# Mutating a minibinder against a Sulfitobacter protein

Our target was the 3-hydroxyacyl-CoA dehydrogenase C-terminal domain-containing protein from Sulfitobacter sp.

Target sequence: MITAHPFNPPHLVPLVELFGPDDAILSVAEQVYRGLGSVPVRLKKEAVGHIANRLASALWREAVHLVAEGIADVEAVDIALVNGPGLRWSVLGAHMAYHLGGGPGGMTSYLEHLGPSQEKRWADLGTPSLTSGVRSQLILGVETEAAGRSIPELEAERDAALIALAKLRKLQK

Starting minibinder, 75 residues: GRRYSSEEILEEAERVAEEVVKEARKQGDEDLAERAERYLEEVKEYVKSDSPYDKEVAGFKLHALRFQLLRLKAQ

A model of the two together, with the target as the first chain:
């Protein structure tokens, strides 16, 4: 038996994460999901949050840390993410992005020259708690960023953008 | 995902595949409509089997149909 985990919102995000003990049935499952437009990936080991939610949690933890430490407000963090690395992640995964970041020498060069500075940065990343003060900062910050738009209005904006991105990605295939 | 009996798998697959075919043709995607029809016919054959393997594969086909329906309705 295998597990198949979609990513939210499942009506717009095609990822399906597969995990199970039998490689033969996992291969069949991949073919089945791919044949109707999903994007399947296999996990080699079970993990809390699988792949996608674990990555999302790591990102959000640091986004909370930046606010909690007074480095930037909620809206500034979201602007930096969406217009910086988040923009690239719509077309490149994290590992390929750093491969390209090494220039002509690729990942080998990146790891040799910038790997140590990345490890220093990782050691400095935050482990915030959602205390009452932090929760208040996040709540007020998103209210300011929303600028009077309701949840349904915000969802409509998100969905419209994701639909447009999905159409663009079909043309690039 | 949730496990279904063979009868439940077939009933749900018939319902979902019909909607996928309808939406795909409404959007002009005949190839997708034909693939959805093929998946339904395959589910019908798999659920005739006593094999747990065949039931699991039929379940994957049902889940794939559901995901595609959600995406078609979003577009």
């Amino acid at each position: 038996m295998i597990t198949a985990h979609p990513f939210n919102p499942p009506h717009l995000v095609p990822l399906v994460e597969l995990f199970g003990p039998d490689d033969a049935i996992l291969s069949v499952a991949e073919q089945v999901y791919r044949g109707l437009g999903s994007v399947p990936v296999r996990l080699k080991k079970e993990a809390v949050g699988h792949i996608a939610n674990r990555l999302a949690s790591a990102l959000w933890r640091e986004a909370v840390h930046l606010v909690a430490e007074g480095i930037a407000d909620v809206e500034a963090v979201d602007i930096a993410l969406v217009n910086g690395p988040g923009l690239r992640w719509s077309v490149l995964g994290a590992h390929m992005a750093y491969h390209l970041g090494g220039g002509p020498g690729g990942m080998t060069s990146y790891l040799e020259h910038l790997g140590p500075s990345q490890e220093k940065r990782w050691a400095d990343l935050g482990t915030p708690s959602l205390t009452s003060g932090v929760r208040s900062q996040l709540i007020l910050g998103v209210e300011t960023e929303a600028a009077g738009r309701s949840i349904p209005e915000l969802e409509a904006e998100r969905d419209a953008a994701l639909i447009a991105l999905a159409k663009l990605r079909k043309l690039q295939k | 995902g949730r496990r279904y009996s063979s009868e439940e798998i077939l009933e749900e697959a018939e319902r979902v595949a019909e909607e996928v075919v309808k939406e795909a043709r409404k959007q002009g995607d005949e190839d997708l409509a034909e693939r959805a029809e093929r998946y339904l016919e395959e589910v019908k054959e798999y659920v005739k089997s006593d094999s747990p393997y065949d039931k699991e594969v039929a379940g994957f086909k049902l889940h794939a149909l559901r995901f595609q329906l959600l995406r078609l309705k979003a577009q």

Every structure and outcome here was computed, and none was measured.

## E56V, F67M and R71K

We began with three mutations in the binder's third helix. E56 lay against target M1 and I25 and hydrogen-bonded to the backbone of I2, while F67 covered target P6, V16 and Y33. R71 rested on target H11 and hydrogen-bonded to S38 and the L36 backbone.

Predicted binding was flat against the start, which remained our working design. V56 and K71 only grazed the target, and M67 kept target V16 and Y33. New contacts may have offset the losses: binder Q68 bonded to the target's L36 backbone, and binder D29 formed a salt bridge with target K170.

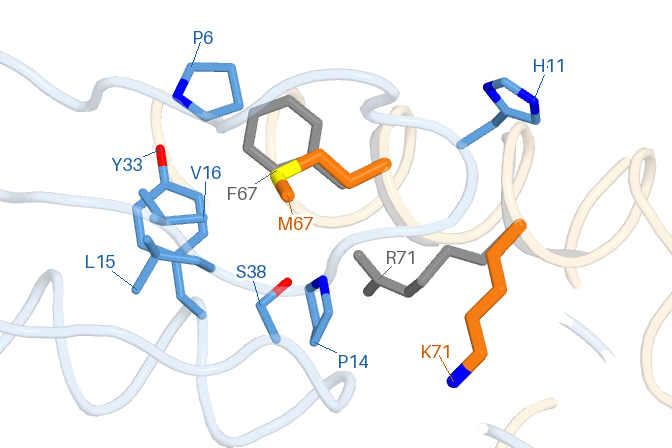
F67M and R71K are shown near target P6, H11, V16, Y33 and S38, with old side chains gray, new ones orange and target residues blue. The close-ups each come from a single predicted structure, whose polar contacts are dashed; some don't hold up in repeat predictions, and the text doesn't count them.

## Y53F, E56Q and F67M

This mutant combined F67M with a glutamine in place of E56 and a phenylalanine in place of Y53, which leaned on target I25 from the same helix.

With these mutations, the binder was predicted to hold the target more firmly, and all three entered the working design. F53 spread across target A24, I25 and V28, Q56 kept I25, and M67 retained the old ring's partners. Dropping the tyrosine hydroxyl plausibly suited that nonpolar patch, although no mutation was tested alone.

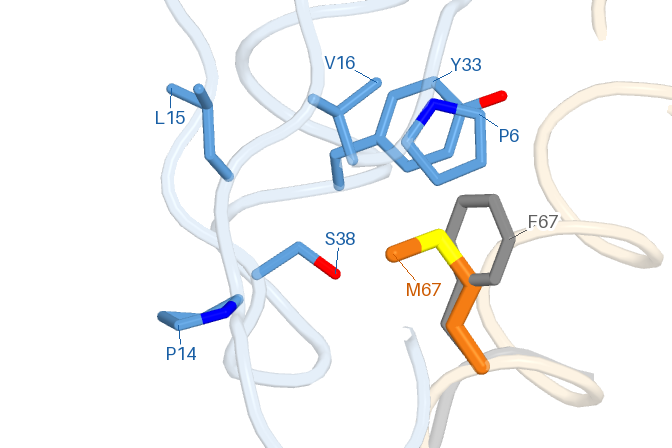
F67M is shown among target P6, P14, V16 and Y33.

## L32I, Y39I and A74H

In the binder's second helix, L32 brushed target L36, while Y39 covered target V32, G35 and L36 and hydrogen-bonded to the V32 backbone. A74, in the third helix, touched target H11.

Together, these mutations severely impaired modelled binding. I32 settled against target L36 and H74 stayed on target H11, but I39 kept only L36. Isoleucine has neither tyrosine's reach nor its hydroxyl, so position 39 was a reasonable suspect, though not an isolated one.

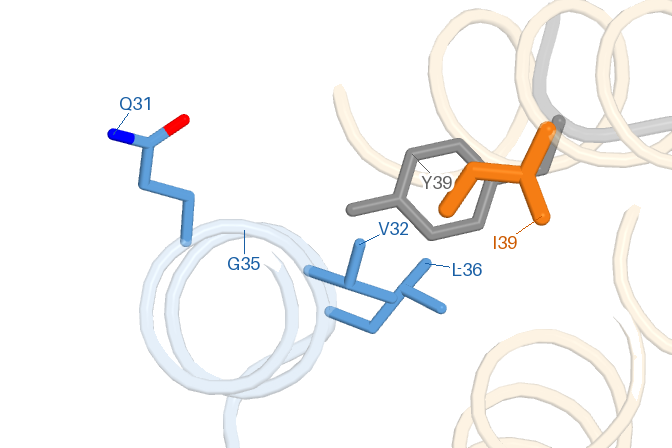
Y39I is shown beside target Q31, V32, G35 and L36.

## K55I

Next came a single mutation of K55, a third-helix lysine with no lasting contact with the target.

For this variant, computed affinity held steady, and we kept the lysine. I55 did not engage the target either, and binder Q56 slipped off target I25 at no evident cost. The added hydrophobic surface apparently had nothing to pair with.

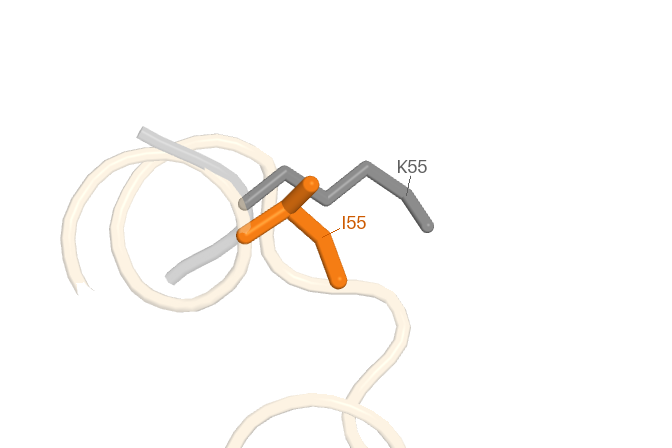
K55I is shown with no target residue near enough to draw.

## F53M, M67Y and R71H

These mutations spanned the third helix. F53 sat on target A24, I25 and V28, and M67 on target P6, V16 and Y33. R71 engaged target H11, L36 and S38.

Relative to the working design, the mutant was a poorer binder in the prediction. M53 merely skimmed target V28, and both Y67 and binder F60 lost target Y33. H71 traded arginine's hydrogen bonds for new ones to the backbone of target P10 and H11, and lay along that loop as far as P14. Those gains seemingly could not cover the losses.

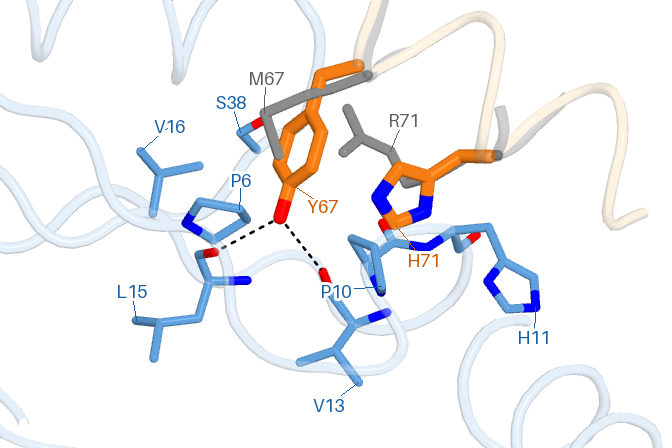
R71H and M67Y are shown near target P6, P10, H11, V13 and V16.

## F60W, L65Y and L70K

Binder F60 nestled among target I2, I25, A29, V32 and Y33. Farther along the helix, L65 met target L36, and L70 met target P10 and H11.

This mutant was expected to bind far less avidly than the working design. It could not be placed reliably on the target, so there were no new contacts to interpret. The larger rings may have crowded a close-fitting hydrophobic surface, but the new charge at position 70 could also have contributed.

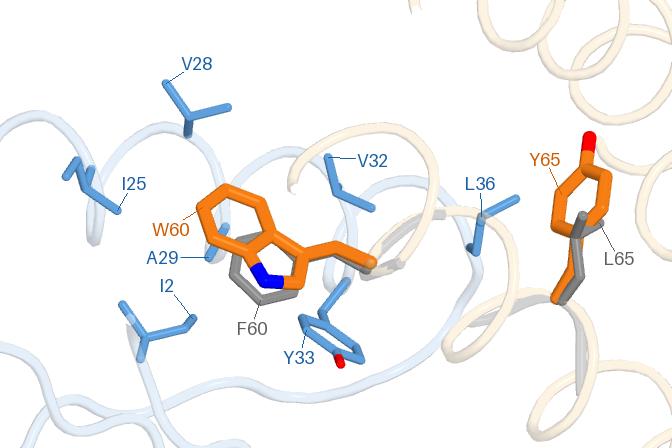
F60W and L65Y are shown with target I2, I25, V32, Y33 and L36.

## R35Y, Y39R and R71G

Each of these binder residues hydrogen-bonded to the target's backbone: R35 to G35, Y39 to V32, and R71 to L36. R71 also bonded to target S38.

Predicted binding fell sharply against the working design, and no dependable arrangement of the complex emerged. Disturbing those bonds together may have loosened the grip on the end of the target helix. Glycine could also have weakened the binder's own helix.

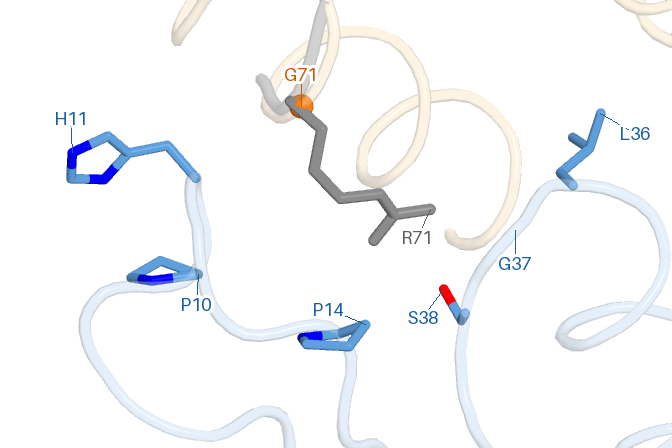
R71G, overlaid on the earlier design's pose, is shown near target H11, P14, L36 and S38.

## K61S

Here a small serine replaced K61, a third-helix lysine that lay against target V32.

With K61S, the modelled binder held the target more firmly, and the mutation was carried forward. S61 itself only brushed target V32 and L36. Around it, binder R35 settled onto target G35, Y39 moved its hydrogen bond to the backbone of target Q31, and Q56 gained one to the backbone of target M1. Binder M67 lost target V16 and Y33. The credit belonged to this one mutation, perhaps because removing a long, charged side chain from a nonpolar surface let its neighbors seat better.

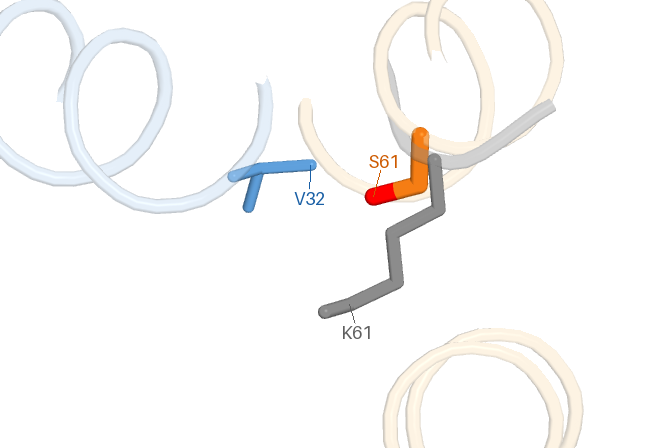
K61S is shown next to target V32.

## F60I

We returned to binder F60, whose ring now contacted target I2, I25, V28, A29, V32 and Y33.

Introducing isoleucine had no appreciable effect on predicted binding, and F60 stayed. I60 reached all of those partners except V28. This hydrophobic patch apparently did not require an aromatic ring.

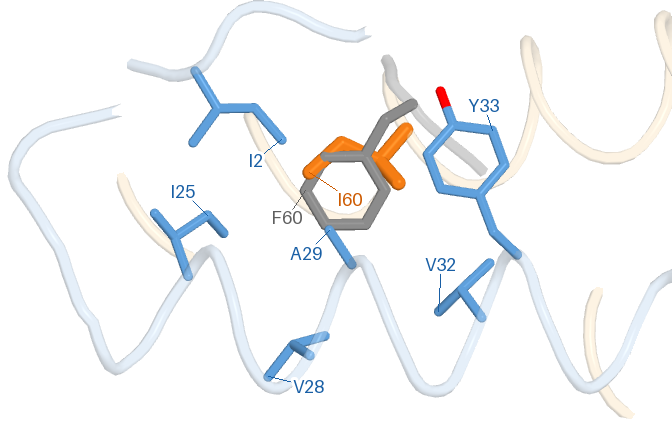
F60I is shown among target I2, I25, V28, A29, V32 and Y33.

## L70A

This mutation shortened L70, which rested on target H11 near the end of the binder's third helix.

Computed affinity was essentially unchanged for the variant, so the working design kept its leucine. Alanine still reached target H11, and binder M67 regained target V16. The extra bulk of leucine seemed to contribute little.

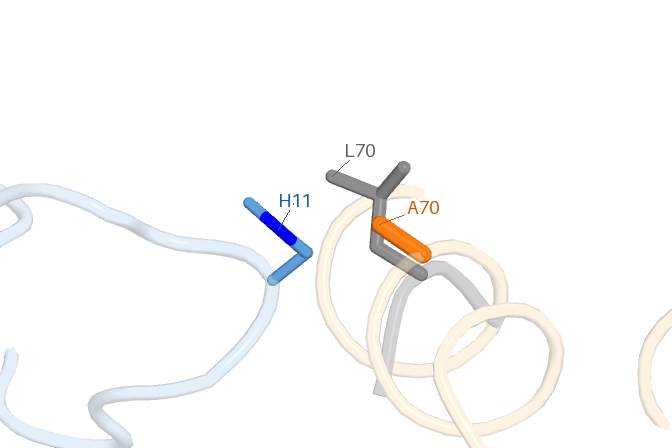
L70A is shown beside target H11.

## F53L, A64I and R71L

Binder F53 covered target A24, I25 and V28, and the small A64 sat against target Y33 and L36. R71 now lay on target H11, P14 and S38, hydrogen-bonding to S38 and the backbones of L36 and G37.

These mutations made a much poorer predicted binder than the working design, with no trustworthy placement on the target. Leucine could not supply arginine's side-chain hydrogen bonds, and isoleucine may have been too bulky at position 64. Neither effect could be separated from the loss of the ring at 53.

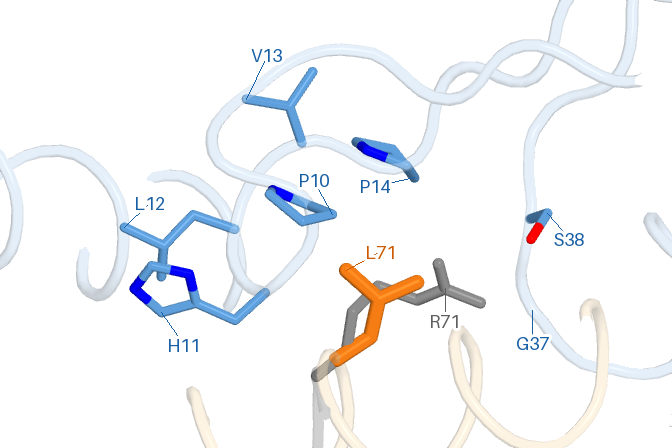
R71L, overlaid on the earlier design's pose, is shown near target H11, P14, G37 and S38.

## Q56A, A64Y and R71Y

This time A64 and R71 both became tyrosine. Alanine replaced Q56, which touched target I25 and hydrogen-bonded to the backbones of M1 and I2.

The mutant was expected to bind much less avidly, and again its position on the target was uncertain. Valine had been tolerated at position 56 in an earlier combination, so crowding at 64 or the loss of arginine at 71 seemed the likelier cause.

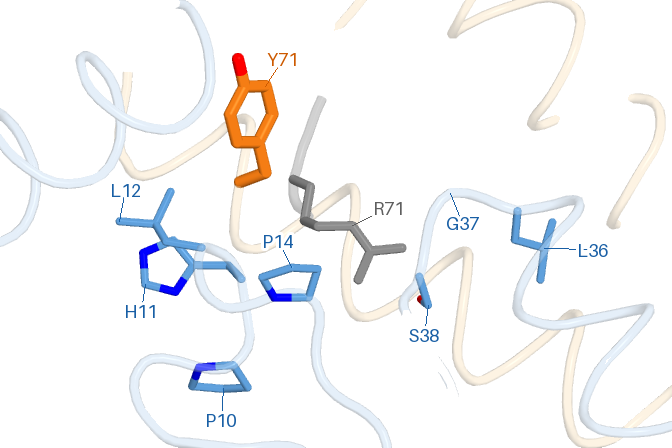
R71Y is shown with target P10, H11, P14, L36 and S38.

## L32M, K44R and R66E

Of these binder residues, only L32 reached the target, lightly touching its G35 and L36. K44 in the second helix and R66 in the third had no persistent partner there.

Predicted binding rose, and this mutant became the working design. M32 made fuller contact with target L36, while R44 and E66 remained unengaged. Flexible methionine may have fitted the edge of the hydrophobic patch better, but an indirect effect of the other mutations, including the charge reversal at 66, remained possible.

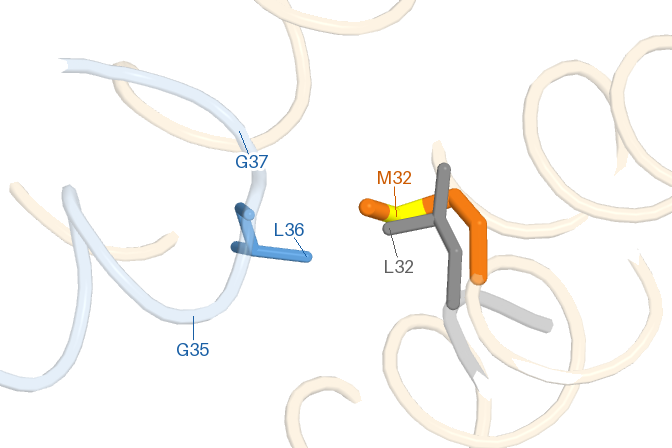
L32M is shown near target G35, L36 and G37.

## F60I, S61D and A74Y

Binder F60 occupied its hydrophobic patch, S61 grazed target V32 and L36, and A74 touched target H11.

With these mutations, the binder held the target far less firmly in the prediction. The contacts hardly changed and did not explain the drop. Since F60I alone had been neutral, suspicion fell on the other two. Aspartate may have paid a price for shedding water beside nonpolar residues, or tyrosine may have been too large at 74.

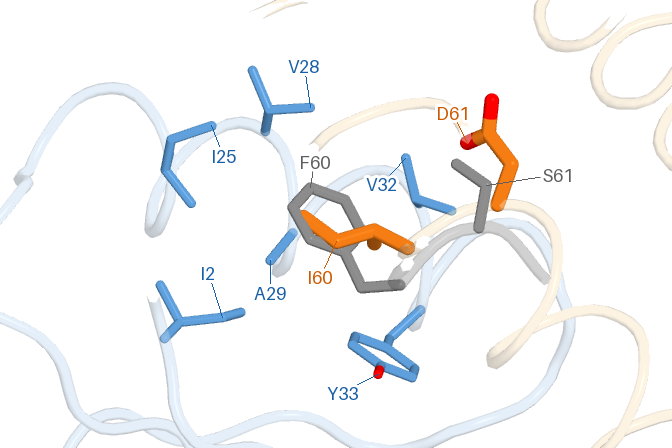
F60I and S61D are shown with target I2, I25, V28, V32 and Y33.

## G1S

Serine replaced G1, in the loop at the binder's amino terminus, where the glycine made no stable contact with the target.

The mutation left modelled binding about where it was and was not kept. S1 found no partner either, as seemed natural so far from the interface.

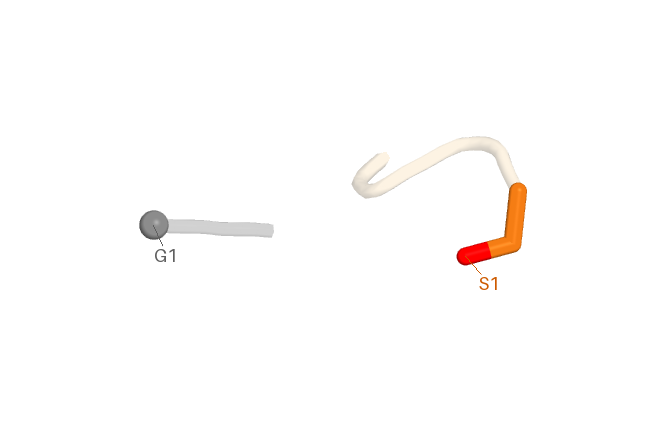
G1S is shown with the old binder overlaid on the new pose and no target residue within drawing range.

## E37L

This mutation swapped charge for a hydrophobic side chain at E37, a second-helix position that did not engage the target.

The variant's computed affinity held steady, and E37 remained. The leucine made no lasting contact, suggesting that being on an interface helix was not enough to make a position useful.

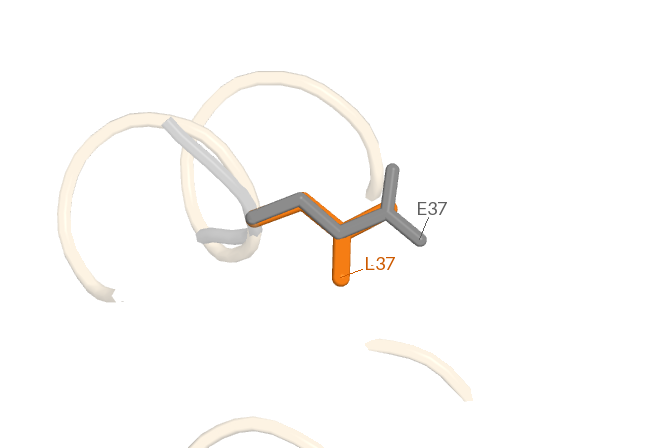
E37L is shown without any target residue close enough to include.

## Q27L, F60I and L70A

Here F60I, in the hydrophobic patch, and L70A, beside target H11, came together with a mutation of Q27, a first-helix residue with no regular target contact.

Relative to the working design, the mutant was predicted to be an equivalent binder, and it was not adopted. L27 stayed unengaged, I60 kept target I2, A29, V32 and Y33, and A70 kept target H11. The two smaller side chains thus appeared tolerable together as well as separately.

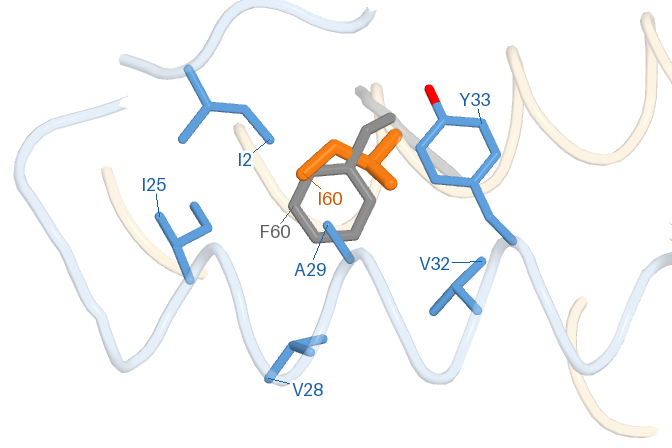
F60I is shown against target I2, I25, V28, A29, V32 and Y33.

## What the predictions favored

The best design overall carried L32M, K44R, Y53F, E56Q, K61S, R66E and F67M. It was predicted to bind far better than the start, with a confidently modelled interface.

Final sequence: GRRYSSEEILEEAERVAEEVVKEARKQGDEDMAERAERYLEEVREYVKSDSPFDKQVAGFSLHALEMQLLRLKAQ

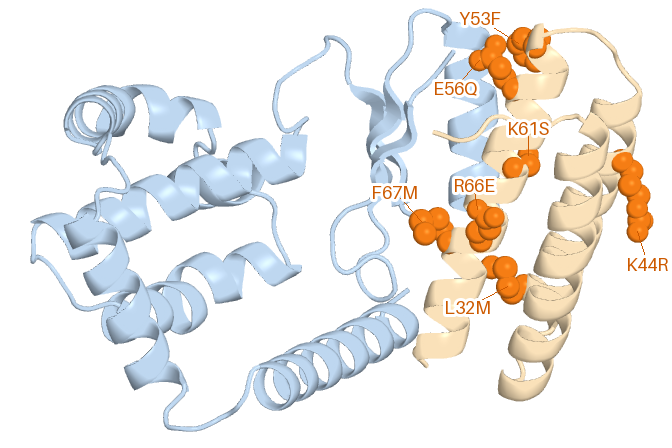
The whole final complex is shown with the target pale blue, the binder pale orange and side chains that differ from the start as orange spheres.

The predictions favored a hydrophobic face laid along the target helix from A24 to L36. On the binder, that meant phenylalanine at 53, valine at 57, phenylalanine or isoleucine at 60, a small alanine at 64, leucine at 65 and methionine at 32. Serine in place of lysine at 61 was the only gain traced to a single mutation. Binder M67 extended the face to target P6 and P10, while position 70 accepted leucine or alanine against target H11.

Around that face, the predictions favored side chains able to hydrogen-bond to the target's backbone: binder R35 to target G35, Y39 to target Q31, Q56 to target M1, and R71 to target L36. Binder R71 also bonded to target S38, and binder H63 to target Y33. A long, positive side chain seemed preferred at 71, where lysine was the only replacement seen without a predicted loss.

The changes to avoid were bulk at 64 or 74, larger rings at 60 and 65, aspartate at 61, and removal of the tyrosine at 39 or the ring at 53. Each warning came from combined mutations, so each remained an inference. Single mutations away from the interface left predicted binding about the same.